Client: Which surface of the target does this antibody Fv cover?

Consultant: Mostly a face of β-strands, mixing charged, polar and aromatic side chains, on a transferrin-binding protein B C-lobe/N-lobe beta barrel domain-containing protein from Rhodobacterales. All structures and changes in binding here come from prediction, not measurement.

Client: The target sequence is: MNFIKTLIAGTGLFAVAACGGSNSGSDEFVVSSGVLEEVELPSGDDYAELPSVLKGLVNEFKDLNELNVATVTVPSGSADYSGVLGFGVDDDAYLSGDLAMTANFDDLTFNGTYSNITGQSDEGEALTVIGSVPVATTIRNNGDKVTFDGAAVGDVTLAGAAYRFDANIDGAFGGTDGEVALAQVSGNIYDYAEQEYEEIDGLAMLEQD

The starting design is: VH: EVQLQQSGAELVKPGASVKLSCTASGFKKKRLYLHWVKQRPEQGLEWIGRINLYNGNTKYDPKFQGKATITADTSSNSAYLQLSSLTSEDTAVYYCSRGLGNVALDYWGQGTLVTVSA VL: DIQMTQSPSSLSASLGGKVTITCKASQDIYNQLAWYQHKPGKGPRLLIHYATILQPGIPSRFSGSGSGRDYSFSISNLEPEDIATYYCLQSLLNWTFGGGTKLEIK

Here is the predicted structure of the unmutated complex.
Amino acid sequence: MNFIKTLIAGTGLFAVAACGGSNSGSDEFVVSSGVLEEVELPSGDDYAELPSVLKGLVNEFKDLNELNVATVTVPSGSADYSGVLGFGVDDDAYLSGDLAMTANFDDLTFNGTYSNITGQSDEGEALTVIGSVPVATTIRNNGDKVTFDGAAVGDVTLAGAAYRFDANIDGAFGGTDGEVALAQVSGNIYDYAEQEYEEIDGLAMLEQD
Amino acid sequence: EVQLQQSGAELVKPGASVKLSCTASGFKKKRLYLHWVKQRPEQGLEWIGRINLYNGNTKYDPKFQGKATITADTSSNSAYLQLSSLTSEDTAVYYCSRGLGNVALDYWGQGTLVTVSA
Amino acid sequence: DIQMTQSPSSLSASLGGKVTITCKASQDIYNQLAWYQHKPGKGPRLLIHYATILQPGIPSRFSGSGSGRDYSFSISNLEPEDIATYYCLQSLLNWTFGGGTKLEIK
């Protein structure tokens, strides 16, 4: 928290009026609370070791999370979203790919496909990834946020071996009308041949088309 | 190597609350989901919800929202299930279990019997 | 929520025989399904995950199959230790157990 984003570069004590009912006498800059709270992002050495595409994801995710308000009213109708999901597999590999999803706010579903997945080892060697993964989530109204949670599950070939993605998706919509969707990704990738799993940790971000 | 030790049986009165515990040992991983499952006498299994022991994030079956509260204490590797406003419908064995990602519940505690009796 | 319809609710079979239990999901669950054995006084035991993958240490006379919405679990060469209640569990959305199947061996 000691690097609370200075939203006005070079402005002294953040001369933004304290807005709202108690705003008398404050010129403090008001920072939006963001879409997701208490998100821990890689920093320092953990960030430095990420491949470029995942560094970009972390940076853009942070910006989207901080620059948007949480969506508090479930929109109506449906909308298409496009974005990126990127994650690490323990400390051994990094993967990223495209998300294409459709929210049906009347049915409270946010479903789609994770595809065009590329990977690299922790040493930067390219890993061939073949396959796409369905994504299924449920939209919920949490009283003060419109959230979604569910799974990205399916089989892929990774470096010639069969694996199963089995990821948890836990996220929320941002913007007044749900213009963005941000999520934390956890769970595992399962190695069918070894009958073992490795834990995953990642982020997803989408914007309405 | 994972063990899940649950707290002992409870005999409680209607309208009271009870808090059950589940302590995990033998874990090396930071991301651990603990799940709670209910079984009423001669009934099937019902999933109540889960908690990420590391960050406290929870998920509930809608049927248990307002009835069940799942919490965690990361310093003791423990999860808790609190049941409020107890009725005879809450008399059951409550299991804790470890989630293996989204795959399954691969380690189970011994179960805790809760009896709600006037 | 995804509904799981498990059939039959009970069945009786002879030692050495074969039984099959089914679970039908209300939507496609992409093989995100597990099978459990539950005996009185013990916690449930995971037998099969990802619809078809046998857990280490589980005898090969247990098997699972299916895809989409329709899944089956079979026990061949039935033994007395197989007396139990069996459950499917979907873990795609808001984890849901099937209603269970009580197996008796006559």

Numbering is sequential along each chain, and residues without a VH or VL label are the target's. What does VH G101Y do? That CDR-H3 glycine only grazes G187 and N188.

Consultant: It scores level with the starting design, which remains the incumbent. The tyrosine lies against G187, N188, Y197 and E199, but the pose shifts, and VH K59 swaps its salt bridge from D149 to D170. Extra contact brings no evident gain.

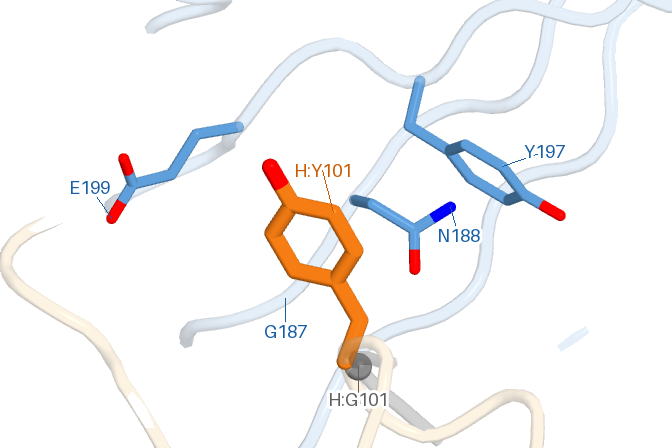
VH G101Y near G187, N188, Y197 and E199, with the old binder overlaid on the new pose (old side chain gray, new orange, target residues blue). Here and below, any dashes link polar atoms that lie close in one sampled model; some don't hold up in repeat predictions, and the text doesn't count them.

Client: And VH K29Y, in CDR-H1? The lysine rests against Y197.

Consultant: This mutant outperforms the incumbent in silico and replaces it. The tyrosine also rests on Y197, and a ring probably suits that aromatic neighbor better than a flexible, charged chain. The pose shifts too, rearranging contacts around R164, so the benefit may not be purely local.

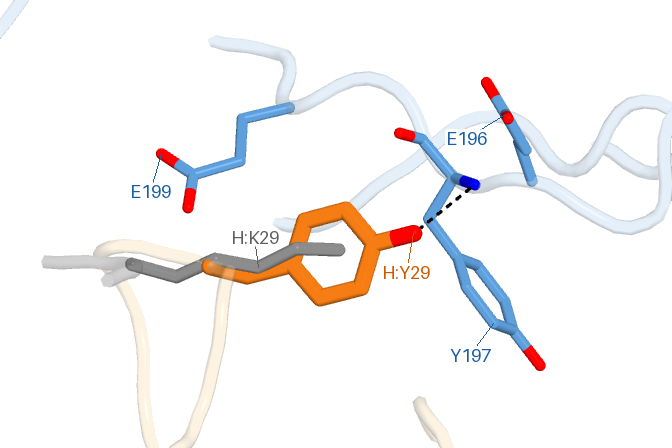
VH K29Y with E196, Y197 and E199, the old binder overlaid on the new pose.

Client: VL Y50, in CDR-L2, sits against V153 and R164. What about VL Y50L?

Consultant: It scores far below the incumbent. Leucine reaches R164, Y190 and Y192, but the pose moves, breaking VH R31's salt bridge to D201 and a hydrogen bond from VH N102 to D166. The broad ring may help seat the whole Fv.

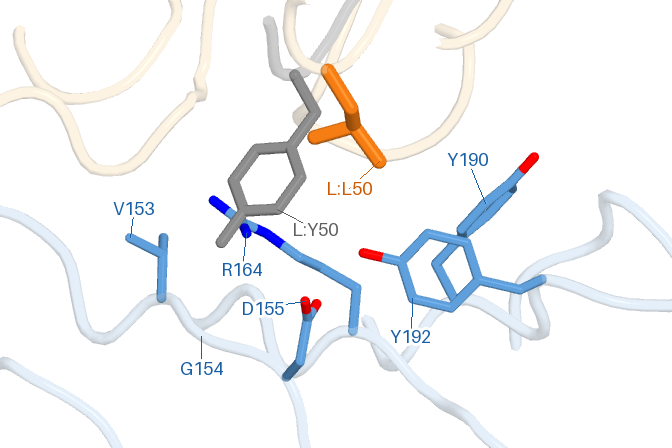
VL Y50L with V153, R164, Y190 and Y192.

Client: What about VH K28N? That CDR-H1 lysine has no lasting contact with the target.

Consultant: The mutant underperforms in silico. Asparagine makes no lasting contact either, and VH V103 comes away from R164. Losing positive charge near an acidic target might matter, but the contacts don't settle it.

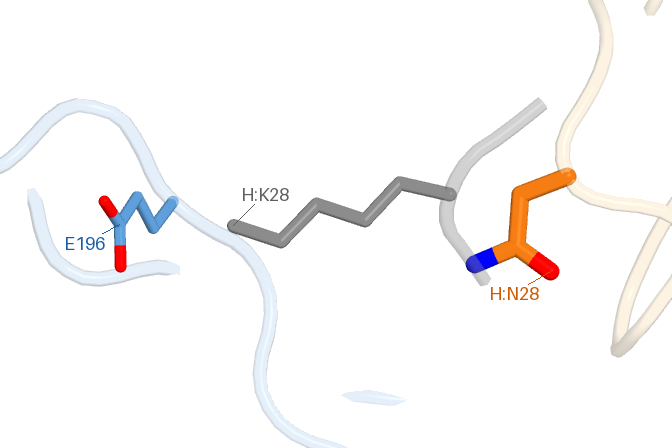
VH K28N with E196.

Client: In the incumbent, VH G101 brushes D166 and N188. How does VH G101V fare?

Consultant: It scores far below the incumbent, although valine touches D166, A167, N168 and G187. Since tyrosine is tolerated in the starting design, size alone is an unlikely cause. Branching right beside the backbone may strain the loop.

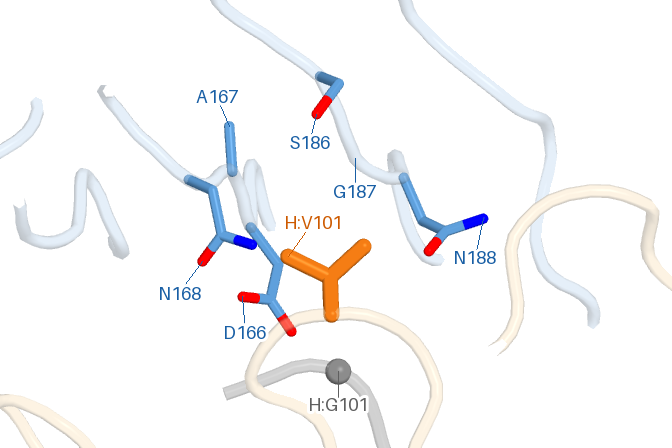
VH G101V with D166, A167, N168 and G187.

Client: And VH N102R? This CDR-H3 asparagine touches A151, hydrogen-bonds to D166 and N168, and also holds D166 through its backbone.

Consultant: It scores above the incumbent and is carried forward. Arginine keeps A151, the N168 bond and the backbone bond, while its side chain now lies against D166 instead of hydrogen-bonding to it. The pose shifts, and the VH G101 backbone bonds to N188. A long, positive hydrogen-bond donor plausibly suits this acidic, polar patch.

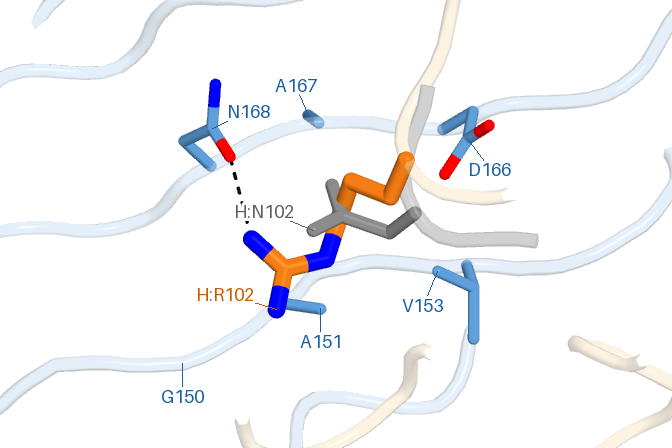
VH N102R with G150, A151, D166 and N168.

Client: Take VH R31K+K59H+V103D. VH R31 forms salt bridges with E199 and D201, plus a backbone bond to E199. VH K59, in CDR-H2, pairs with D149, and VH V103 skims D166.

Consultant: Together they outperform the incumbent in silico, and all three stay. VH K31 keeps only the D201 bridge, while VH H59 rests on D149 and hydrogen-bonds to D170. VH D103 puts a negative charge near D166, normally unfavorable. The histidine's bond may compensate, but no single change can be credited.

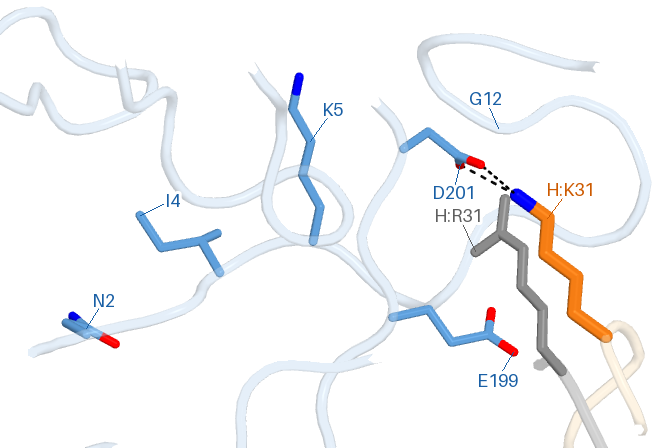
VH R31K with E199 and D201.

Client: What of VH R50N+G101S with VL Y30I? VH R50 hydrogen-bonds to N168, and the VH G101 backbone to N188. VL Y30 touches P134 and bonds to R164 through its backbone.

Consultant: The mutant roughly ties in silico, so the incumbent stays. VH N50 loses contact, and VH Y33 drops its bond to S186, but VH S101 bonds to D166 and Y197. VL I30 keeps the tyrosine's contacts and adds V153. Gains and losses may cancel.

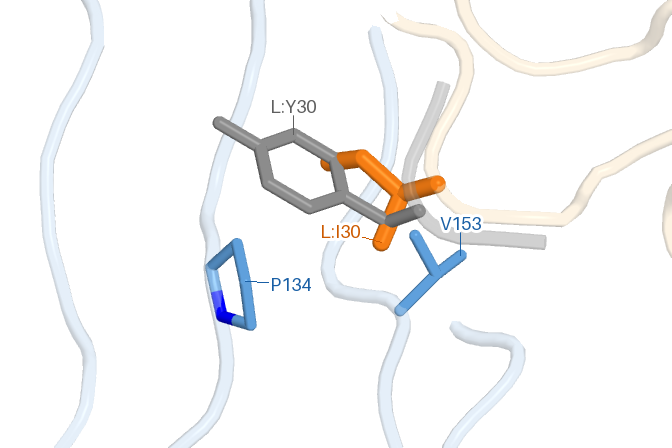
VL Y30I with P134 and V153.

Client: VL H49, a framework residue, leans on Y190 and hydrogen-bonds to Y197. What does VL H49D do?

Consultant: It scores below the incumbent. Aspartate keeps the Y197 bond but leaves Y190, and the backbone bonds from VH G101 to N188 and VH R102 to D166 disappear. A ring probably fits beside these tyrosines better than a short acid.

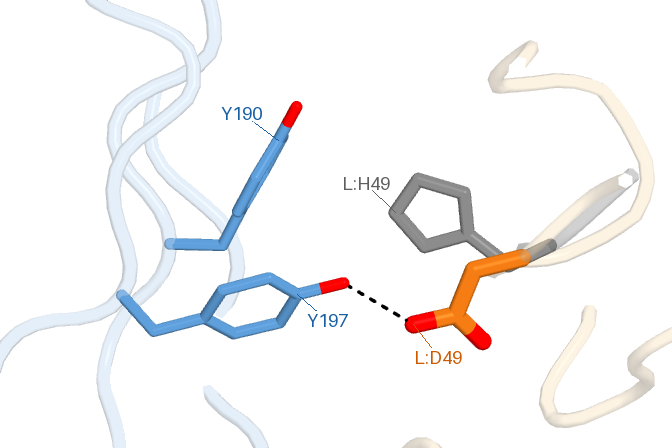
VL H49D with Y190 and Y197.

Client: And VH R102K? The arginine now bonds to the G150 backbone and N168, lies against A151 and D166, and holds D166 through its own backbone.

Consultant: Lysine underperforms by a wide margin in silico, and no reliable pose emerges. Positive charge alone seems insufficient. Arginine's flat, branched tip can donate hydrogen bonds in several directions, as asparagine's amide can on a smaller scale, which lysine may imitate poorly.

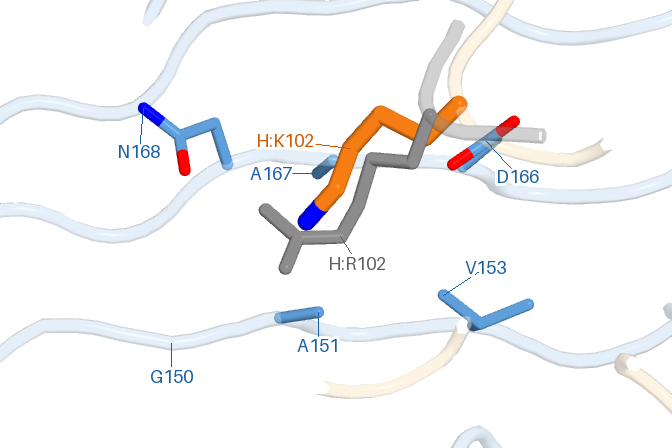
VH R102K with G150, A151, D166 and N168.

Client: How about VL N31K, in CDR-L1? The asparagine just brushes R164.

Consultant: It scores about even, and the incumbent stays. Lysine is equally peripheral to R164, probably leaving its charge in solvent.

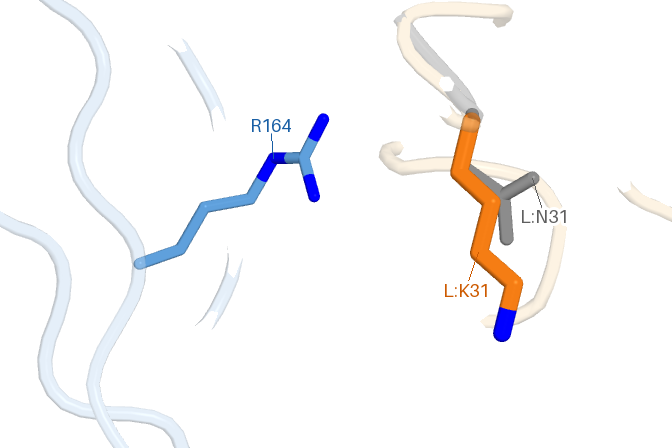
VL N31K with R164.

Client: What if VH R102E replaces the arginine that spans G150, A151, D166 and N168?

Consultant: That scores far below the incumbent, with no dependable placement on the target. Glutamate cannot donate arginine's side-chain hydrogen bonds, and it would likely repel D166.

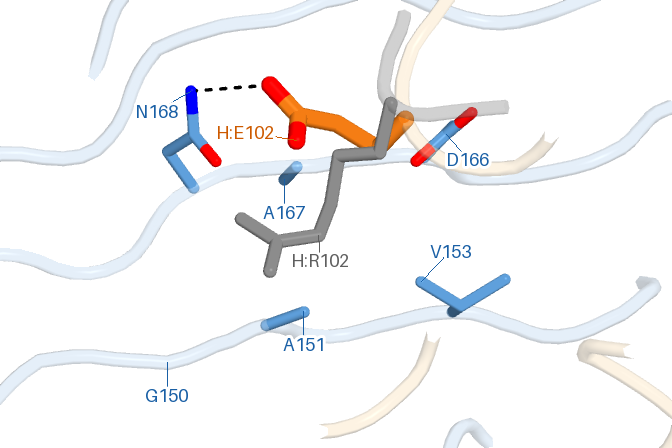
VH R102E with G150, A151, D166 and N168.

Client: Consider VH G56L+R102Y with VL N31Q. VH G56, in CDR-H2, makes no lasting contact, VH R102 holds the patch around D166, and VL N31 grazes R164.

Consultant: The combination underperforms heavily in silico, and its pose is uncertain. Given the lysine and glutamate mutants, losing the arginine is the likeliest cause, though the other changes may contribute.

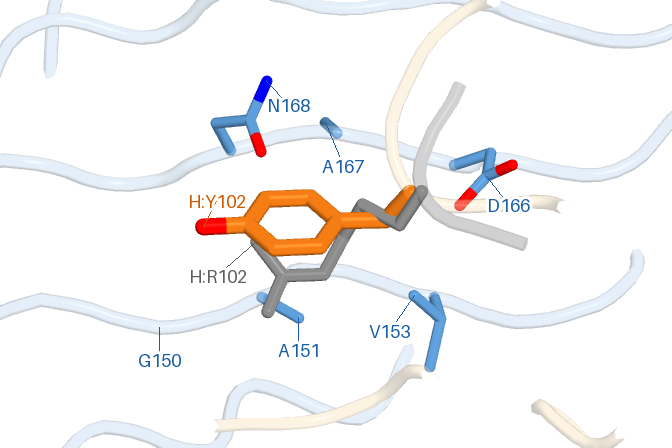
VH R102Y with G150, A151, D166 and N168, the mutant overlaid on the earlier design's pose.

Client: And VH N57E+L100F with VL I53L? VH N57 makes no regular contact, VH L100 rests on Y197, and VL I53 on Y192.

Consultant: This mutant scores below the incumbent. VH F100 adds N188 and VL L53 adds Y190, while VH E57 stays clear of the target. The contacts don't explain the drop, though extra negative charge or crowding could.

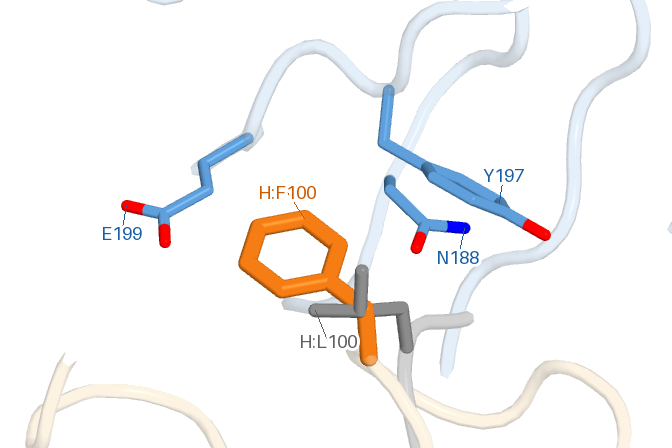
VH L100F with N188, Y197 and E199.

Client: What about VH N55R, where the CDR-H2 asparagine has no consistent partner?

Consultant: In silico it is on a par with the incumbent, which stays. Arginine reaches Q184, but that contact apparently adds little.

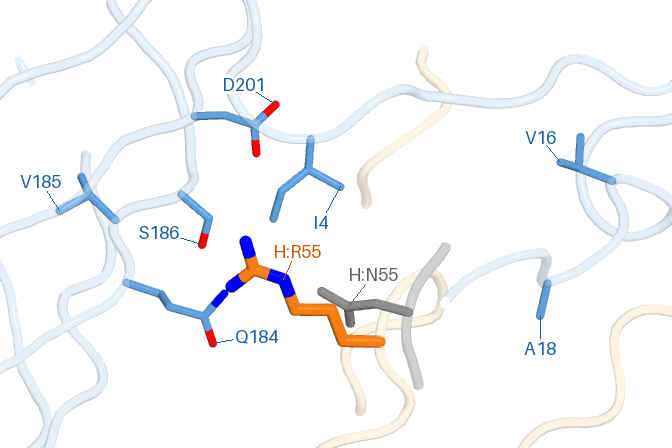
VH N55R with Q184, S186 and D201.

Client: Which design is best overall?

Consultant: The one carrying VH K29Y+R31K+K59H+N102R+V103D, with VL unchanged. It scores far above the start, with a confidently predicted interface. Its sequence is: VH: EVQLQQSGAELVKPGASVKLSCTASGFKYKKLYLHWVKQRPEQGLEWIGRINLYNGNTHYDPKFQGKATITADTSSNSAYLQLSSLTSEDTAVYYCSRGLGRDALDYWGQGTLVTVSA VL: DIQMTQSPSSLSASLGGKVTITCKASQDIYNQLAWYQHKPGKGPRLLIHYATILQPGIPSRFSGSGSGRDYSFSISNLEPEDIATYYCLQSLLNWTFGGGTKLEIK

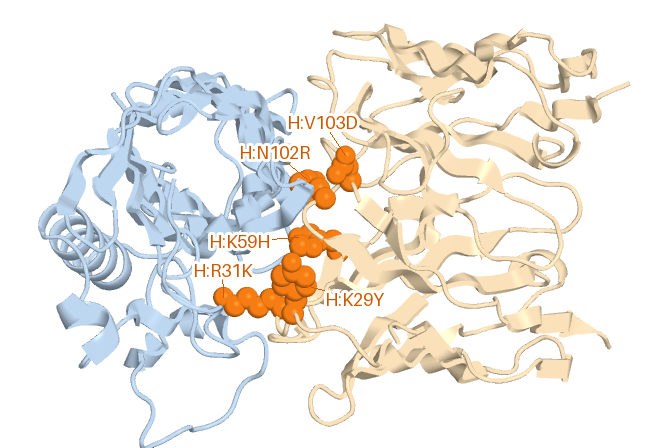
The final complex, with the target pale blue, the binder pale orange and side chains that differ from the start as orange spheres.

Client: So what does this target want from a binder?

Consultant: The predictions favor arginine at VH 102, spanning G150, A151, D166 and N168, with glycine beside it at VH 101. They favor rings near the target's tyrosines: VL Y50 and VL H49 against Y190 and Y197, and VH Y29, which ends up against E199. VH K31 pairs with D201 and VH H59 bonds to D170, though their separate worth is unknown. Retained contacts include VH Y33 with N168 and S186, VH L100 with Y197, and VL Q32 with R164 and D166.

The predictions argue against lysine or glutamate at VH 102, valine at VH 101, leucine at VL 50, aspartate at VL 49 and asparagine at VH 28. Merely touching more of the target does not reliably improve predicted binding.